The target was ribonuclease P protein component 4 from Methanocella, a subunit of the enzyme that trims transfer RNA precursors. The site spanned strands, loops and adjoining helices, with small nonpolar residues set among arginines and glutamates.

Target sequence (possibly a single domain): MKGKSKKGRDQRSFNVDLANQRIERLFEMAAEVYPERPDLADRYVDIARRISMRHRVSIPRELKRNVCKDCYAYLRPGSNARVRADGHNVVITCLKCGGVRRYPYK

Starting nanobody: EVQLVESGGGLVEAGGSLRLSCVASGLTEGGIASAWFRQVPGQEREFVSHISSSRQTVYYADSVKGRFTISRDNAKNAMYLQMNELKPDDTAVYYCAATKSWDHWSVPDDFLTFWGQGTQVTVSS

Structure prediction before any mutation:
């Protein structure tokens, strides 16, 4: 590694923080627009996924539940995502593509 | 010890109203009551409504949207579900649930879900 100033390292940390904030903001926007424009909610999720890949930051696990793992649609609990609990798992079913994911609870 | 106690269920005619309450104890260390589910015999518990810790974000299942209202009183550590325009299809046992990390935008990896024992809502036609 080339010797870098503190400023260079601080800039990378700042860029990662900014990317995380943008991702969180995009999911907030998706939740707000979903009732009127579910297509726009999907677009916001797509942008968030692109930011995640570009900056190599993970989408927070909670927010991953709002994205279908198969078709990448924005998932709204109780609307286009069926949410059930079976005693050990919260089970989320995407009603757009039929994808199913289980999330255990302790 | 975390405990959730639901109340407010009962028998009501279609078109009527009920208000469910969920009072939590011990949750300040382990979570906050944040969601309502309901269960018809022979089926798994189904999502009804969720309210974030900040009370700024609420979700409703499409089947209850416009008729049910979720709210919280953080000082009393209580969560409520106001149920208006009740239909026979709303007949179920209603459960409140809490998770340790349910703040929508800062949630850590693990779920820790506590359930109440449920309160029966029966809607006659």

Numbering runs sequentially along each chain, without an antibody scheme. Every effect reported here rests on a computed assessment of a modelled interface, so neither structures nor outcomes were measured.

At the start, the binder's framework residues R45 and F47 made backbone hydrogen bonds with target A85 and V83, while its CDR3 loop reached target R61, E62 and R65. Each design was compared with the baseline, the best sequence up to that point.

## Design 1: position 59

Once Y was swapped to K at position 59, in CDR2, predicted affinity fell sharply. The tyrosine had rested against target R76, and the variant had no reliable pose. Aromatic rings pair well with arginine, whereas lysine probably brought repulsion.

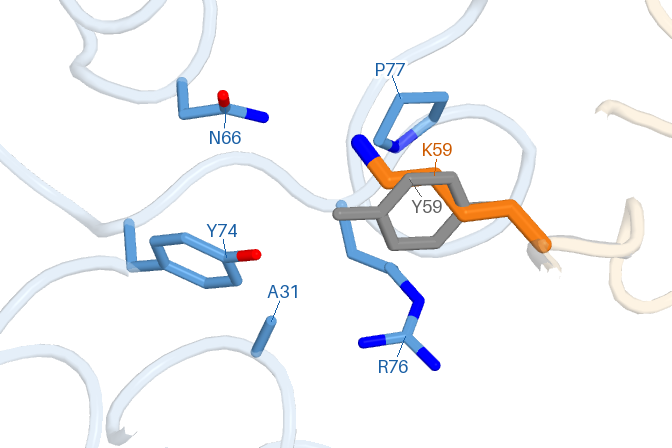
Y to K at position 59 near target R76 and P77, with the old side chain gray, the new one orange and target residues blue. Throughout, dashed lines are the polar contacts of just the one model drawn; a bond that most other predictions lack is treated as absent in the text.

## Design 2: position 105

With W changed to E at position 105, in CDR3, modelled binding was much weaker. The tryptophan had made no consistent target contact, yet the model could not place the variant with confidence. Contacts did not explain this loss.

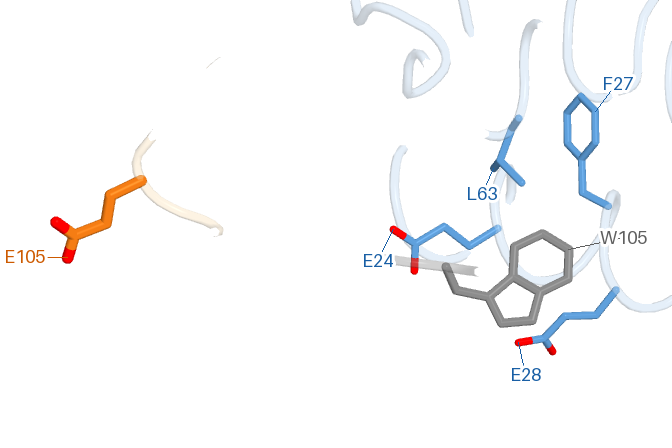
W to E at position 105, overlaid on the earlier pose near target E24, E28 and L63.

## Design 3: position 109

Consider D to Q at position 109, in CDR3: predicted affinity rose. The aspartate's salt bridge with target R61 gave way to light contact with target R61 and P104. Elsewhere, binder E46 gained a salt bridge with target R84, and binder H104 and W105 met target E62 and V83, respectively. Removing the charge may have let the loop settle differently. This became the baseline.

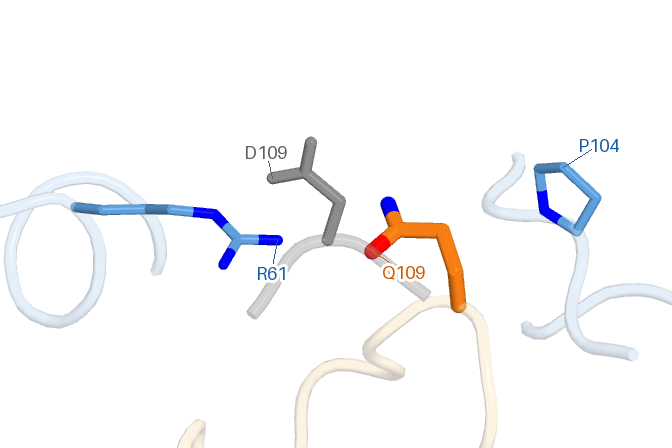
D to Q at position 109, beside target R61 and P104.

## Design 4: position 53

S to Y at position 53, in CDR2, was predicted to be unfavorable. Neither side chain held a target contact. Binder W115 gained packing against target Y105, but the contacts left the decline unexplained.

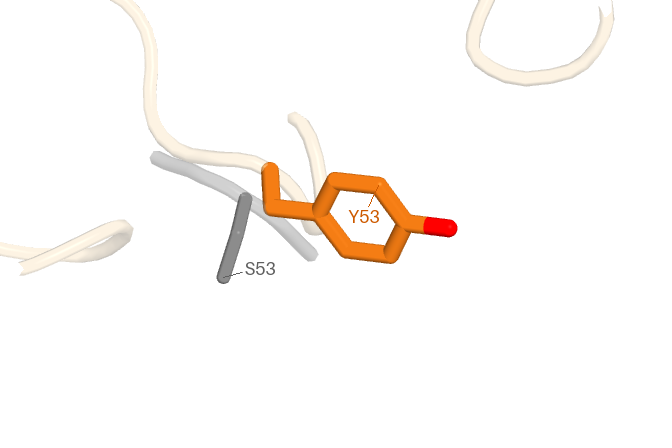
S to Y at position 53, with no target residue close enough to draw.

## Design 5: position 113

After swapping T to F at position 113, in CDR3, expected affinity was about unchanged. Both residues lay against target Y105, so the larger ring apparently added little. The baseline kept threonine.

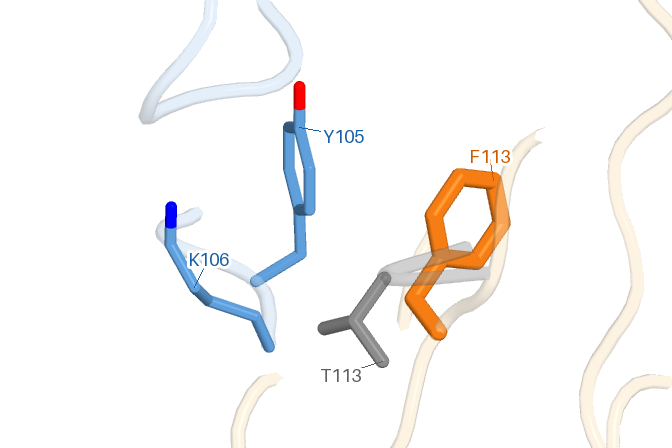
T to F at position 113, beside target Y105 and K106.

## Design 6: position 106

In the variant with S to D at position 106, in CDR3, predicted binding was far weaker. Serine had packed against target R65, but aspartate left the pose uncertain. An acid might seem suited to arginine, though nearby target E62 may have opposed it.

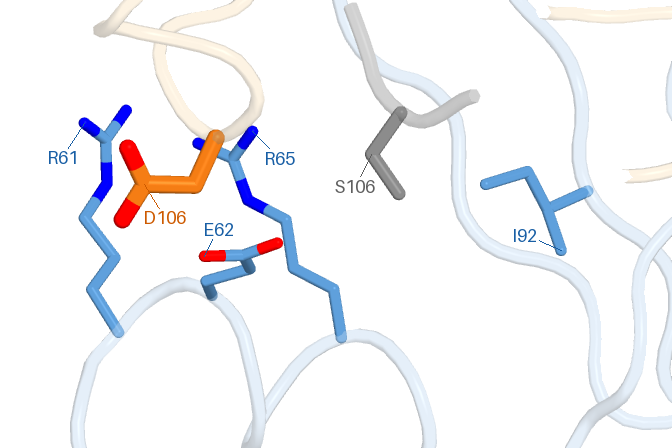
S to D at position 106, overlaid on the earlier pose near target R61, E62 and R65.

## Design 7: position 112

Take L to F at position 112, in CDR3: computed affinity dropped steeply. Leucine had no stable target contact, and phenylalanine yielded no trustworthy pose. The leucine may have been supporting the loop's shape.

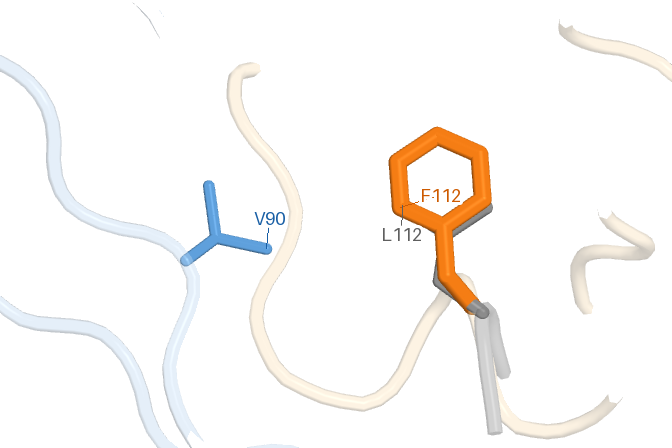
L to F at position 112, overlaid on the earlier pose near target V90.

## Design 8: position 112

L to V at position 112 was strongly unfavorable in the prediction. Again no dependable pose emerged. Since valine is smaller than leucine, excess bulk alone could not account for this position's sensitivity.

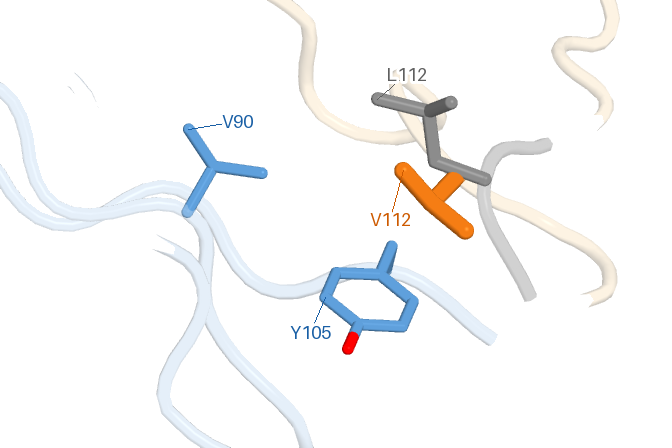
L to V at position 112, overlaid on the earlier pose near target V90 and Y105.

## Design 9: position 103

Once D became W at position 103, in CDR3, predicted affinity was much lower. The aspartate had no lasting target contact, and the variant could not be placed reliably. Contacts offered no explanation, though a large ring could have disturbed the loop.

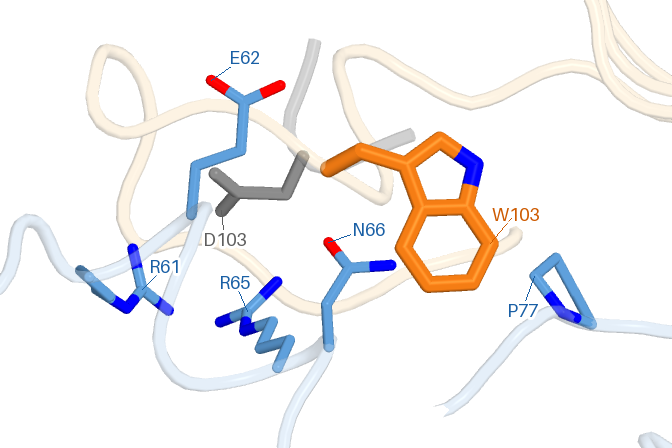
D to W at position 103, overlaid on the earlier pose near target E62, R65 and N66.

## Design 10: position 112

In the design with L to Y at position 112, modelled binding was far weaker. As with phenylalanine, the pose was uncertain, suggesting that a rigid ring could not stand in for leucine.

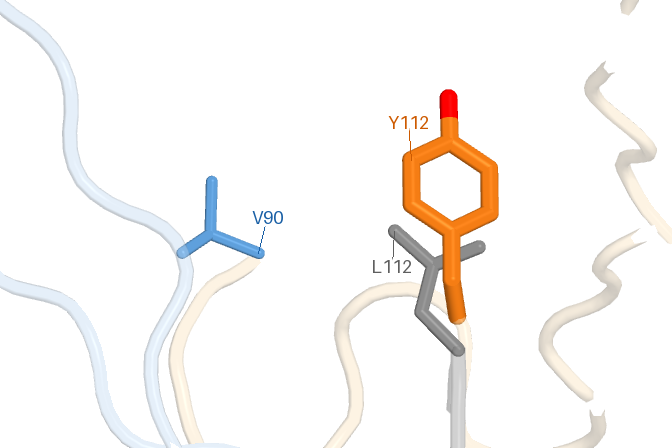
L to Y at position 112, overlaid on the earlier pose near target V90.

## Design 11: position 109

Consider Q to A at position 109: expected affinity was raised. Glutamine had only grazed target R61 and P104, whereas alanine sat against target Y103. Binder D110 now formed a salt bridge with target R61, and binder W115 hydrogen-bonded to target Y105, although binder T113 lost its contact there. A small, neutral residue plausibly let its neighbor reach the arginine. Alanine was carried forward.

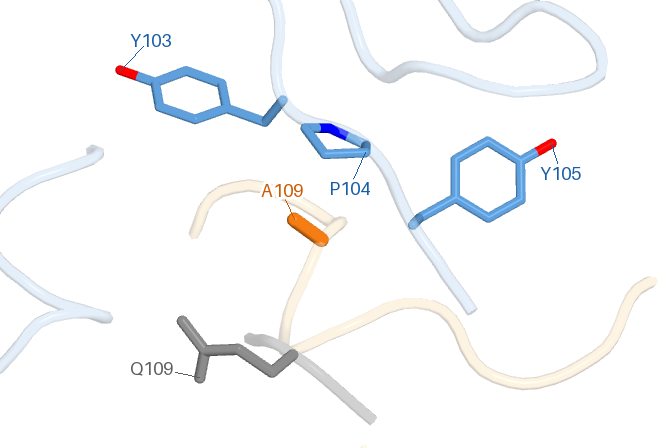
Q to A at position 109, beside target Y103, P104 and Y105.

## Design 12: positions 104, 105 and 110

Three CDR3 swaps, H to L at position 104, W to T at position 105 and D to S at position 110, were together predicted to be very unfavorable. Leucine lost histidine's contact with target L63. Threonine only brushed target N66, where tryptophan had covered target N66 and P77. Serine gave up the salt bridge with target R61 and scarcely reached target R65. The pose also shifted, and no single swap could be blamed.

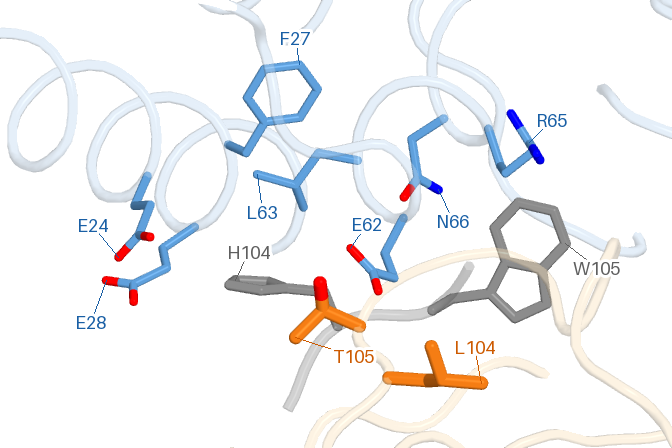
H to L at position 104 and W to T at position 105, near target E62, L63 and N66.

## Design 13: position 59

After swapping Y to R at position 59, predicted affinity was lower. Packing against target R76 was replaced by two positive charges close together, and binder H104 lost contact with target L63. As with lysine, repulsion was a likely cause.

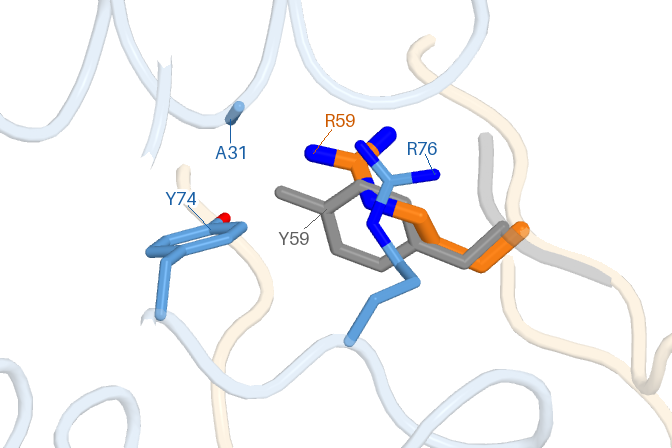
Y to R at position 59, near target Y74 and R76.

## Design 14: position 112

With L changed to M at position 112, computed binding was much weaker. Leucine lightly touched target V90 in this baseline, while methionine grazed target Y105. Such faint contacts hardly explained the loss, but all four replacements pointed to a need for leucine's particular shape.

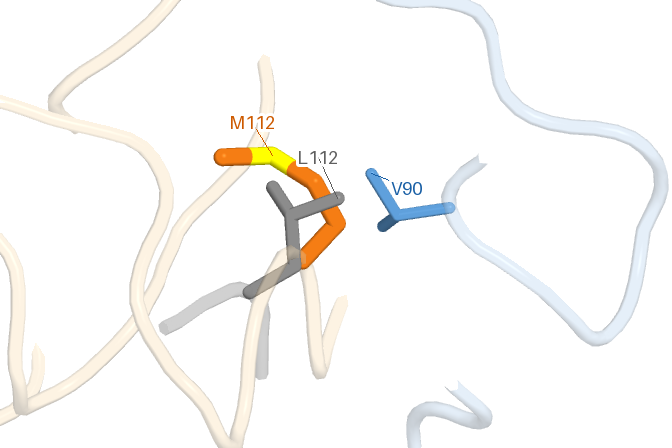
L to M at position 112, near target V90.

## Design 15: positions 105, 107 and 110

Take W to E at position 105, V to Y at position 107 and D to S at position 110, all in CDR3: predicted affinity was lowered. Tyrosine packed against target R65 and I92, where valine had only skimmed target R65. However, glutamate lost tryptophan's contacts with target N66 and P77, and serine lost the salt bridge with target R61. The effects could not be separated, although every design lacking binder W105 had fared poorly.

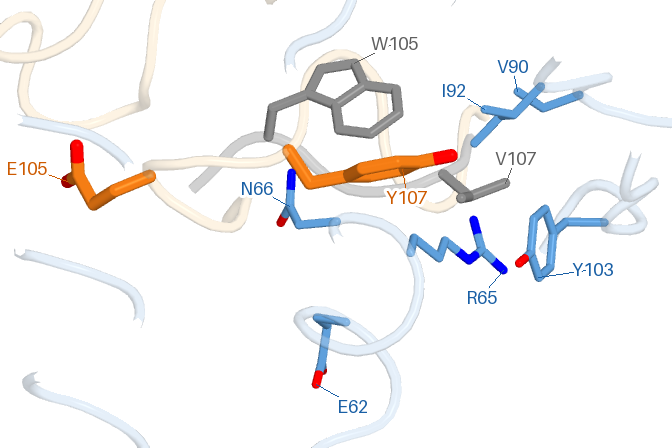
W to E at position 105 and V to Y at position 107, near target R65, N66 and I92.

## Design 16: position 107

V to R at position 107 was unfavorable in the model. Replacing valine's light touch on target R65, arginine lay against target R61 and placed its positive charge near both. Binder D110 lost its salt bridge with target R61, and binder H104 left target L63. Charge repulsion probably unsettled the loop.

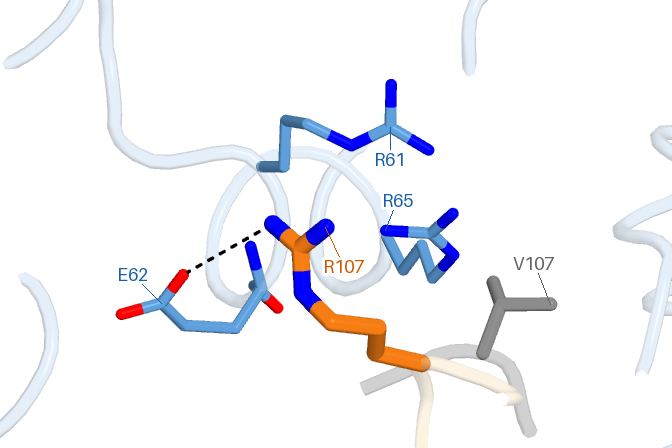
V to R at position 107, near target R61, E62 and R65.

## Design 17: positions 57, 108 and 111

Once T to W at position 57, P to Y at position 108 and F to S at position 111 were in place, predicted affinity was higher. None of the old residues had held a steady target contact in the baseline. In CDR2, the tryptophan now lay across target E28, A31 and E32. In CDR3, the tyrosine nestled among target R65, P77, V83 and I92, while the serine made no consistent contact.

Binder V107 and L112 also gained packing on target P77 and V90, respectively, while binder H104 left target L63. The rings plausibly helped by covering nonpolar surface, but no swap was tested alone. All three entered the baseline.

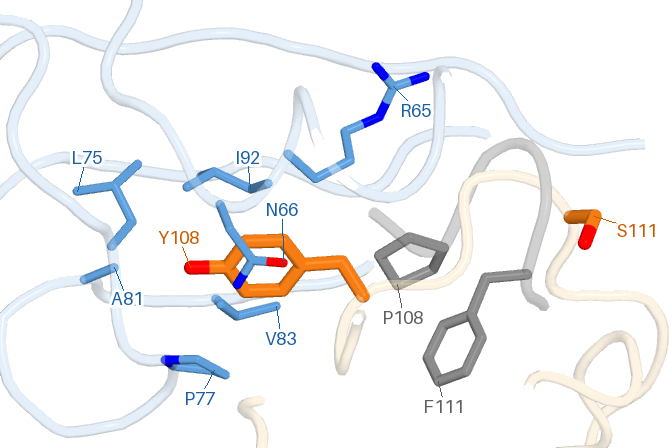
P to Y at position 108 and F to S at position 111, with target R65, P77, V83 and I92.

## Design 18: position 52

In the variant with S to R at position 52, in CDR2, modelled binding was far weaker. Serine had no regular target contact, and arginine merely brushed target E28. Binder R55 gained a salt bridge with that glutamate and binder Y108 met target N66, but binder W102, V107 and L112 lost their packing on target E62, P77 and V90, respectively. The long side chain may have displaced CDR3.

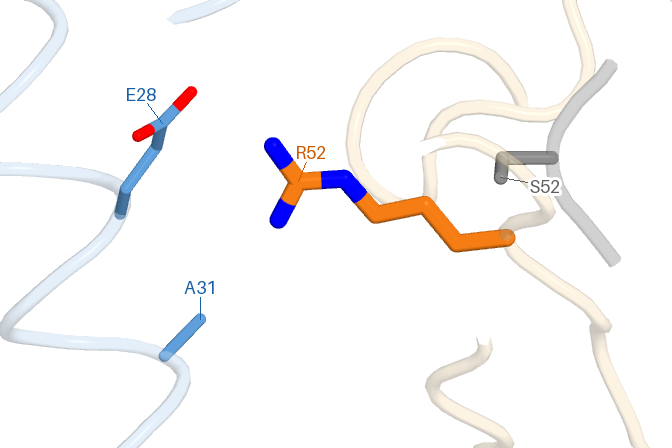
S to R at position 52, near target E28 and A31.

## Design 19: position 110

Consider D to S at position 110 alone: predicted affinity stayed about level. Salt bridges with target R61 and R65 gave way to a hydrogen bond with target R61, and binder V107 lost contact with target P77. The charge thus seemed dispensable in this setting. The baseline kept aspartate.

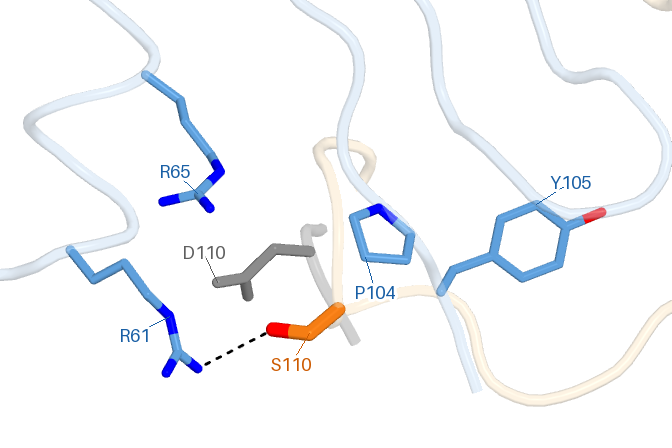
D to S at position 110, near target R61 and R65.

## What the predictions favor

Design 17 was the best overall, carrying W57, Y108, A109 and S111. Its predicted binding was far better than the starting nanobody's, with moderate confidence in the modelled interface.

Final sequence: EVQLVESGGGLVEAGGSLRLSCVASGLTEGGIASAWFRQVPGQEREFVSHISSSRQWVYYADSVKGRFTISRDNAKNAMYLQMNELKPDDTAVYYCAATKSWDHWSVYADSLTFWGQGTQVTVSS

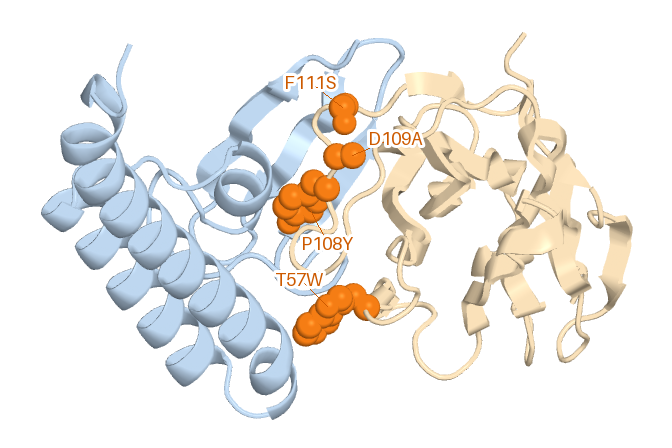
The final complex, with the target pale blue, the binder pale orange and side chains that differ from the start as orange spheres.

The predictions favored a binder whose framework lay along the target's strand, with R45 and F47 making backbone bonds to target A85 and V83, E46 pairing with target R84, and W115 meeting target Y105. These framework positions were never varied. Around them, the best model placed aromatic side chains: binder Y59 on target R76, W105 on target L63 and, supported only as part of a combined change, W57 on the helix at target A31 and Y108 beside target V83 and I92.

Within the binder's CDR3, the predictions favored a small, neutral residue at 109, leucine at 112 and either aspartate or serine at 110, facing target R61. They disfavored positive charge at binder positions 59 and 107, next to target arginines, acids at 105 and 106, and the bulky replacements tried at 52, 53 and 103, even though the original residues at those three positions showed no steady target contact.